# Antibody mutations against a high potential iron-sulfur protein

The target is a Myxococcia protein containing a high potential iron-sulfur family domain.

Target sequence: MLRRVGGGFALLVLAPVAAAVEGCGKKELSCTSTTGLTPADVQTRTALQYVDHATDPAKPCRACRLFRSAGEAACGGCEVVKGPINPAGGCSAWAART

Starting antibody Fv, numbered sequentially along each chain: VH: EVKLHQSGAELVNPGASVKISCKAPGYFSDFRLTEWVKQRPGHGLEWIGEIDIGDGETNYNEKFKDKATFTADTSSNTAYMQLSSLTSDDSAVYYCAKIVFQYWGQGTTVTVSS VL: DIELTQSPSSMYASLGERVTITCKASQDIDFGLNWFQQKPGKSPKTLIYHSNLLNDGVPSRFSGSGSGQDYSLIISSLEFEDMGIYYCLQVRVLPLTFGGGTKLELK

All complexes here are modeled, and all binding outcomes are predictions drawn from them, not measurements.

## Trial 1: heavy-chain R32K and light-chain L96I

Would R32K with L96I disrupt binding to the target?

Prediction: No, binding looks undisturbed, and the starting design remains the reference. Like the arginine it replaces, heavy-chain Lys32 rests against target Arg68 and hydrogen-bonds through its backbone to target Glu79. The close approach of like charges disappears, without evident benefit. Light-chain residue 96 only grazes target Arg65 either way.

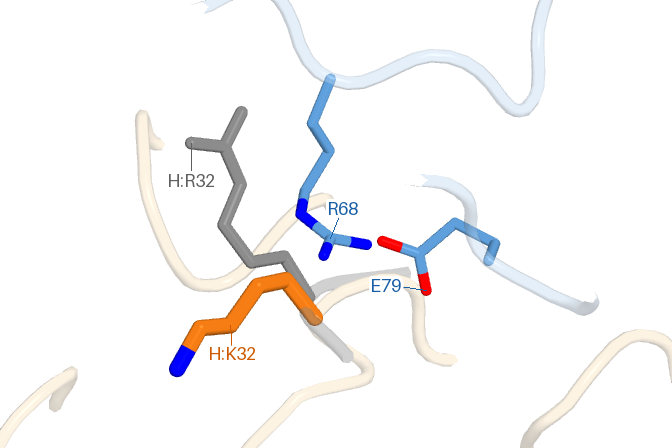
Heavy-chain R32K near target Arg68 and Glu79, with the old side chain gray, the new one orange and target residues blue. Only one of the repeated predictions is pictured each time, with dashes for its possible hydrogen bonds; only those that persist from model to model count as bonds in the text.

## Trial 2: heavy-chain F31Y and R32T

Is the F31Y/R32T variant a weaker or stronger partner for the target?

Prediction: Apparently neither, so the reference stands. Heavy-chain Tyr31 lies against target Glu79 and Lys82, as phenylalanine does. Heavy-chain Thr32 preserves both the Arg68 packing and the backbone bond to Glu79, suggesting that this position needs no positive charge.

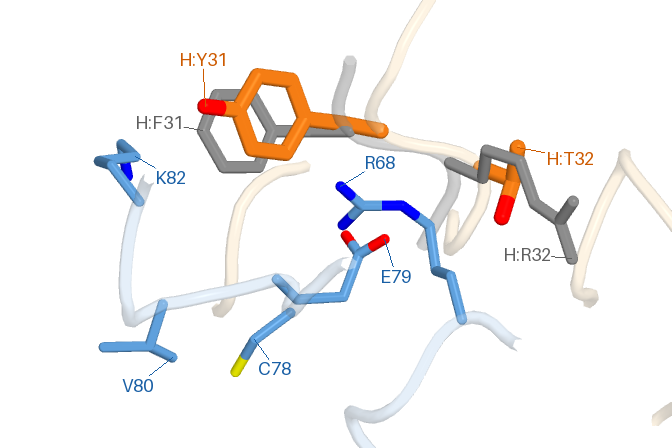
Heavy-chain F31Y and R32T near target Arg68, Glu79 and Lys82.

## Trial 3: heavy-chain R32A and L33F

Would R32A with L33F make the binder better?

Prediction: Probably not; it looks far worse and is dropped. In the reference, both heavy-chain residues make backbone hydrogen bonds to target Glu79, and Leu33 also packs against it. The variant cannot be placed reliably on the target, so its contacts are unknown. Lost packing at 32 or crowding at 33 could be responsible.

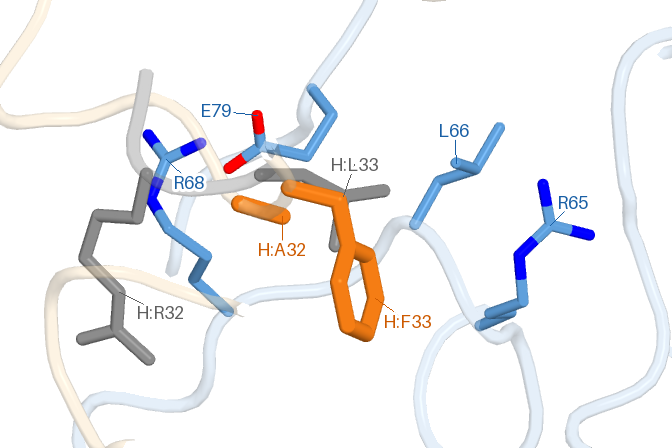
Heavy-chain R32A and L33F, overlaid on the reference pose, near target Arg65, Leu66, Arg68 and Glu79.

## Trial 4: heavy-chain D30N and I99F

What is the verdict on D30N with I99F: tighter, looser, or the same binding?

Prediction: Looser, and the reference stays. Heavy-chain Asn30 keeps aspartate's backbone bond to target Arg68. Heavy-chain Ile99 only brushes target Glu79 and Val80, whereas Phe99 presses against both and reaches Lys82. The extra contact brings no net reward, perhaps because the ring crowds this loop, or because residue 30 loses its negative charge near basic target residues.

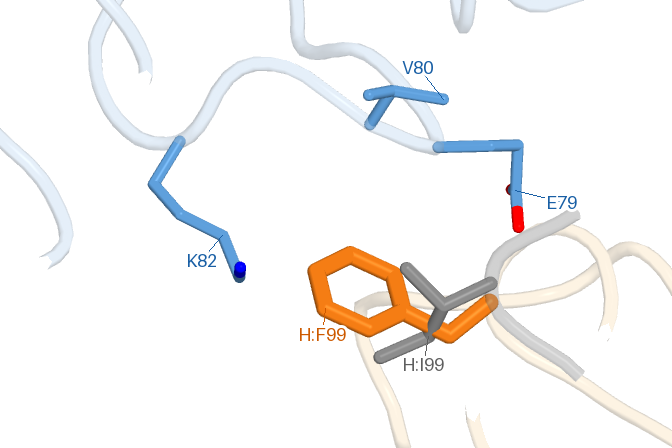
Heavy-chain I99F near target Glu79, Val80 and Lys82.

## Trial 5: heavy-chain F31L and E50Q

What consequence do F31L and E50Q have for binding?

Prediction: Binding becomes weaker, so neither is kept. Heavy-chain Leu31 still meets target Glu79 but loses Lys82. Heavy-chain Glu50 packs against target Arg65 and forms a salt bridge with it, while neutral Gln50 hardly reaches it. Losing that charge pair is a plausible cause, though the mutations are not separated.

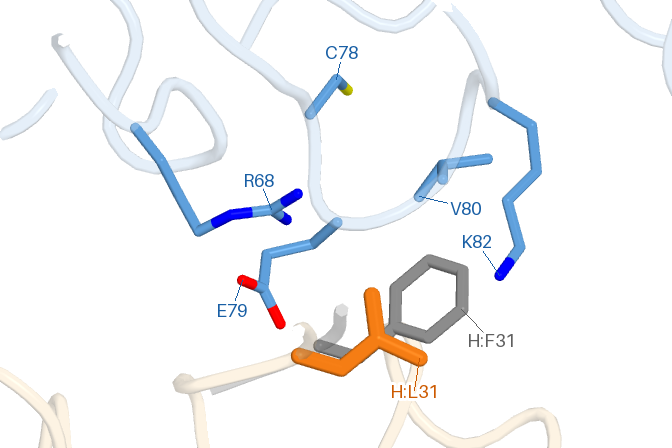
Heavy-chain F31L near target Glu79 and Lys82.

## Trial 6: light-chain F31G and R92K

Would F31G with R92K disrupt binding to the target?

Prediction: No, the pair enhances binding, and this variant becomes the reference. Light-chain residue 31 has no lasting target contact before or after. Light-chain Arg92 hydrogen-bonds to the backbone of target Ser92 and Trp94, while Lys92 keeps only the Trp94 bond. Heavy-chain Glu50 also loses its packing on Arg65. These contacts do not explain the gain.

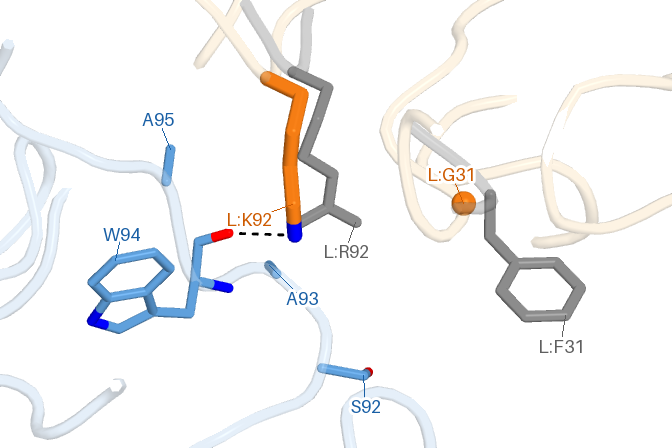
Light-chain R92K and F31G, with target Ser92, Ala93, Trp94 and Ala95.

## Trial 7: heavy-chain L33Y and E35Q

Is the L33Y/E35Q variant a weaker or stronger partner?

Prediction: Much weaker, it appears, and it is set aside. Heavy-chain Tyr33 retains leucine's contacts with target Glu79 and adds a hydrogen bond to the Arg65 backbone. However, heavy-chain residue 35 loses its faint contact with Arg65, and light-chain His50 loses its bond to target Ser92. As in trial 3, a ring at 33 may fit poorly, although removing an acid near Arg65 could also matter.

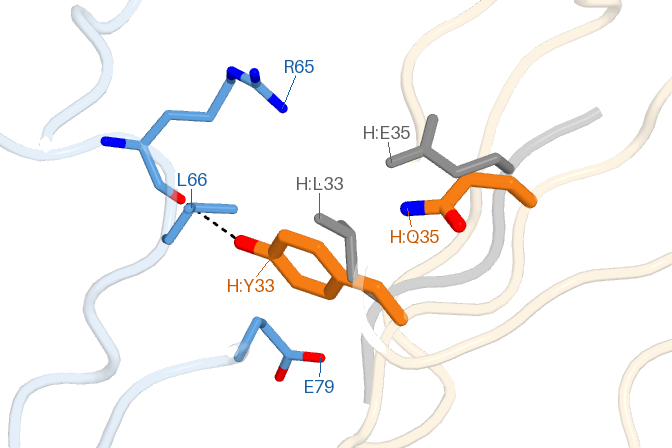
Heavy-chain L33Y and E35Q near target Arg65, Leu66 and Glu79.

## Trial 8: heavy-chain F31Q and light-chain D30Q

Would F31Q with D30Q improve the binder?

Prediction: Probably not; it looks unchanged, and the reference holds. Heavy-chain Gln31 only skims target Glu79 and Lys82, where phenylalanine packs. Light-chain residue 30 trades a salt bridge with target Lys59 for a hydrogen bond. Neither the ring nor that charge seems essential, though new packing elsewhere, on target Arg65 and Ala93, may compensate.

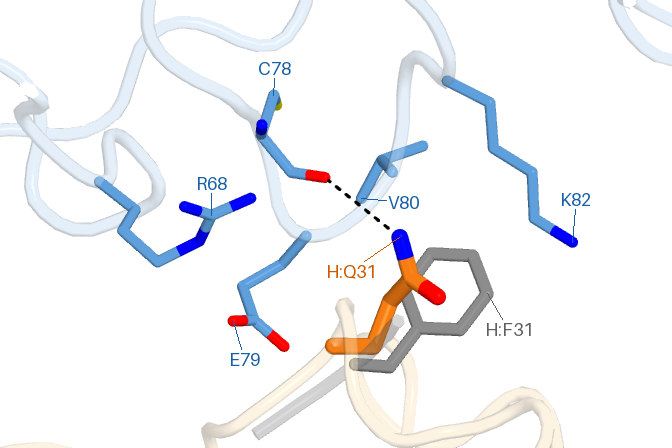
Heavy-chain F31Q near target Cys78, Glu79 and Lys82.

## Trial 9: heavy-chain D30E and I99G

Do D30E and I99G give tighter, looser, or the same binding?

Prediction: Tighter, and both enter the reference. Heavy-chain Glu30 keeps the backbone bond to target Arg68, and its longer side chain reaches Lys82 to pack and form a salt bridge. Heavy-chain Gly99, like isoleucine, has only marginal contact with target Glu79. The new charge pair may help, but so may removing bulk at 99.

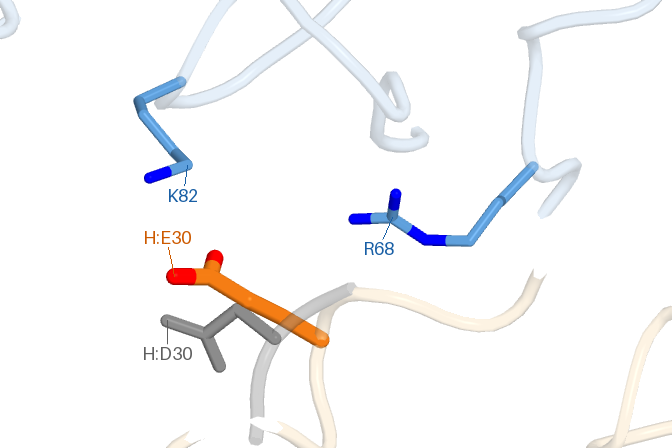
Heavy-chain D30E near target Arg68 and Lys82.

## Trial 10: light-chain H50N and V91E

How do H50N and V91E affect binding?

Prediction: Binding weakens, so the reference is retained. Light-chain Asn50 keeps histidine's contact with target Leu48 and its hydrogen bond to Ser92, but no longer packs on Ser92 or Ala93. Light-chain Glu91 loses valine's backbone bond to target Arg65 and forms no salt bridge in exchange. Light-chain Tyr49 also loses its bond to target Thr44. Any of these losses could contribute.

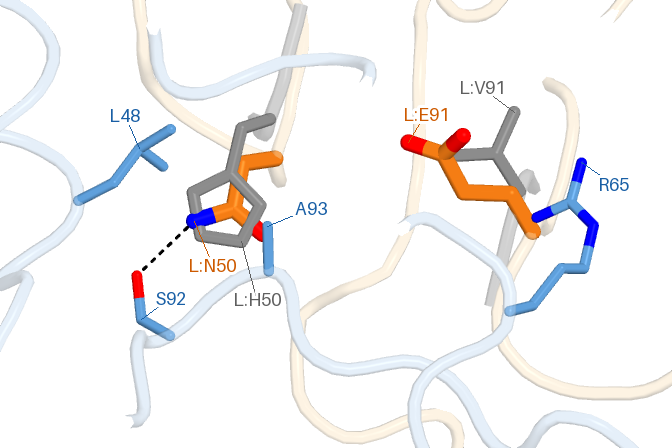
Light-chain H50N and V91E near target Leu48, Arg65, Ser92 and Ala93.

## Trial 11: heavy-chain F31L and L33Y

Would F31L with L33Y disrupt binding?

Prediction: Yes, severely, and the pair is discarded. Heavy-chain Leu31 loses target Lys82 and scarcely meets Glu79. Heavy-chain Tyr33 packs on Glu79 but lacks the backbone bond that Leu33 makes. Each aromatic tried at 33 accompanies a large predicted loss, suggesting limited room, although none is tested alone.

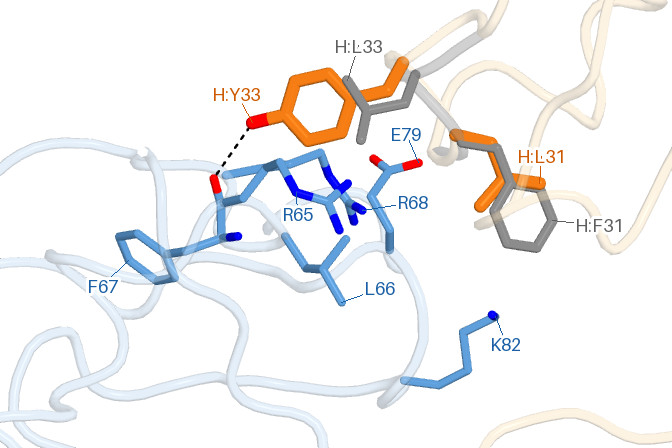
Heavy-chain L33Y and F31L near target Arg65, Arg68, Glu79 and Lys82.

## Trial 12: heavy-chain V100P and light-chain K92G

Is the V100P/K92G variant a weaker or stronger partner?

Prediction: Weaker, it appears, leaving the reference in place. Heavy-chain Val100 sits against the hydrophobic target residues Leu66 and Val80, which proline only grazes. Light-chain Gly92 has no side chain to reach the target Trp94 backbone and merely brushes Ala95 and Ala96. Both the lost packing and the lost hydrogen bond are plausible costs.

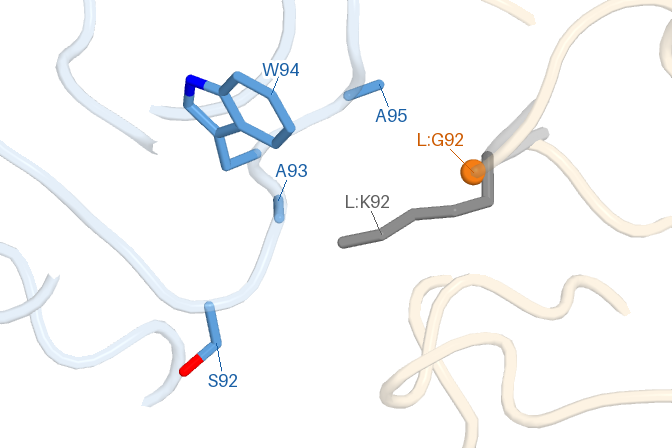
Light-chain K92G near target Ser92, Ala93, Trp94 and Ala95.

## Trial 13: heavy-chain N59E and light-chain L53K

Would N59E with L53K make the binder better?

Prediction: Probably not; it looks far worse and is not kept. Heavy-chain Asn59 lightly contacts target Arg65 and Arg97, but Glu59 pairs with neither, hydrogen-bonding to Thr98 instead. Light-chain Leu53 covers Ala47 and Leu48 on a target helix, whereas Lys53 makes only slight contact with Ala47. A charged side chain probably suits this nonpolar patch poorly.

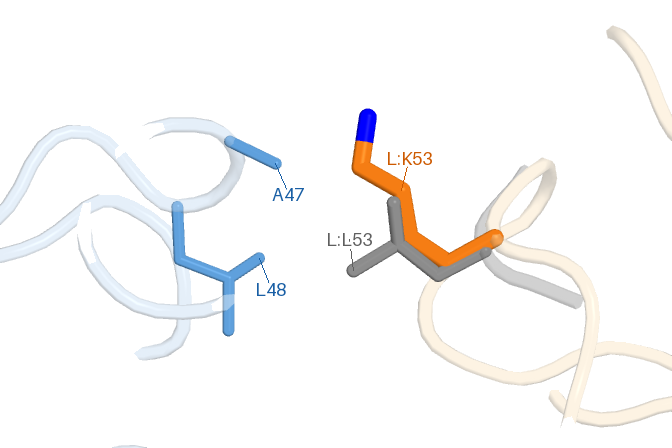
Light-chain L53K near target Ala47 and Leu48.

## Trial 14: heavy-chain E30D and light-chain H50Q

What is the verdict on E30D with H50Q: tighter, looser, or the same?

Prediction: Tighter, making this variant the reference. Heavy-chain Asp30 gives up the salt bridge to target Lys82 but keeps the Arg68 backbone bond. Light-chain Gln50 packs on target Leu48 and Ala93, without histidine's bond to Ser92. Light-chain Lys92 gains packing on target Ala95, while Leu53 loses Ala47. The contacts offer no clear explanation, but the Lys82 bridge and the bond from residue 50 seem dispensable.

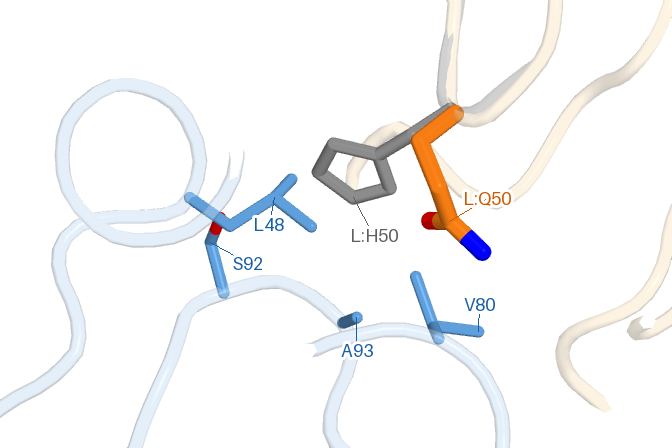
Light-chain H50Q near target Leu48, Val80, Ser92 and Ala93.

## Trial 15: heavy-chain R32S and light-chain Q50H

What consequence do R32S and Q50H have for binding?

Prediction: Binding becomes weaker, and the reference is unchanged. Heavy-chain Ser32 adds a hydrogen bond to target Glu79 but loses arginine's packing on Arg68. Light-chain His50 regains its bond to target Ser92, while light-chain Lys92 loses a bond to that residue's backbone and its packing on Ala95. Histidine may compete with the lysine here, or the lost Arg68 packing may matter more.

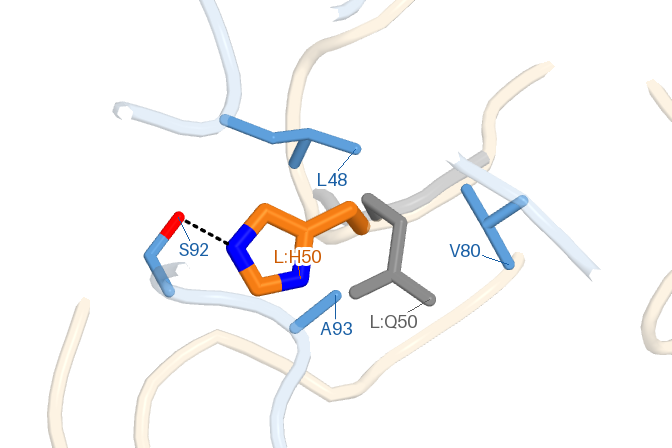
Light-chain Q50H near target Leu48, Val80, Ser92 and Ala93.

## Trial 16: heavy-chain D30E and G99S

Would D30E with G99S disrupt binding?

Prediction: Yes, binding suffers, so neither is adopted. Heavy-chain Glu30 keeps the backbone bond to target Arg68 but this time forms no salt bridge with Lys82. Heavy-chain Ser99 adds a hydrogen bond to the target Glu79 backbone, which glycine only grazes. The contacts leave the loss unexplained. Together with trials 4 and 9, it hints that position 99 does best without a side chain.

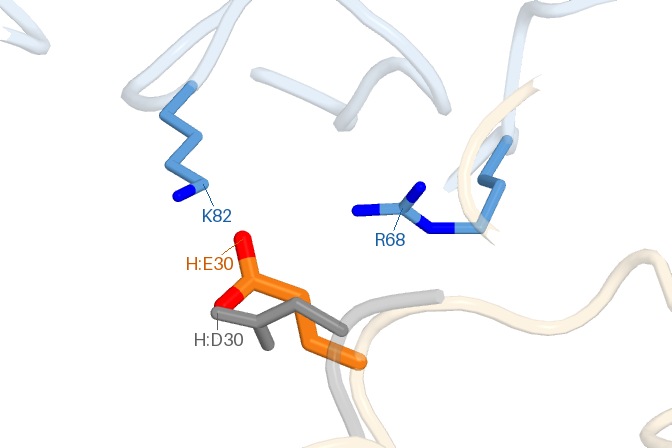
Heavy-chain D30E near target Arg68 and Lys82.

## The resulting design

The best design comes from trial 14. It carries heavy-chain I99G and light-chain F31G, H50Q and R92K. Its modeled interface is confident, and it is predicted to bind far better than the starting design.

Final sequence: VH: EVKLHQSGAELVNPGASVKISCKAPGYFSDFRLTEWVKQRPGHGLEWIGEIDIGDGETNYNEKFKDKATFTADTSSNTAYMQLSSLTSDDSAVYYCAKGVFQYWGQGTTVTVSS VL: DIELTQSPSSMYASLGERVTITCKASQDIDGGLNWFQQKPGKSPKTLIYQSNLLNDGVPSRFSGSGSGQDYSLIISSLEFEDMGIYYCLQVKVLPLTFGGGTKLELK

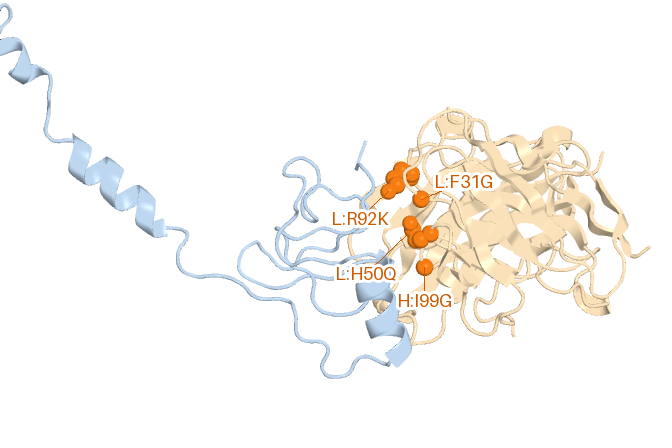
The whole final complex, with the target pale blue, the binder pale orange and side chains that differ from the start as orange spheres.

## What this target wants from a binder

Because mutations come in pairs, each preference is an inference.

On the heavy chain, the predictions favor preserving the backbone bonds from residue 30 to target Arg68 and from residues 32 and 33 to target Glu79. Position 30 does well with an acid, and position 31 accepts phenylalanine, tyrosine or glutamine. Position 32 accepts arginine, lysine or threonine, all of which pack on Arg68. Leu33, Glu50 paired with target Arg65, glycine at 99, and Val100 against target Leu66 and Val80 complete the favored set.

On the light chain, they favor Gln50 and nonpolar Leu53 against target Leu48, and Lys92 donating hydrogen bonds to the target Ser92 and Trp94 backbone, accompanied by Gly31. Val91 and Leu94 contact target Arg65, and Tyr49 bonds to target Thr44.

The predictions argue against aromatics at heavy-chain 33 or 99, leucine at heavy-chain 31, neutralizing the acids near Arg65, and new charges at light-chain 53 or 91. An added hydrogen bond or extra packing is no guarantee of better predicted binding.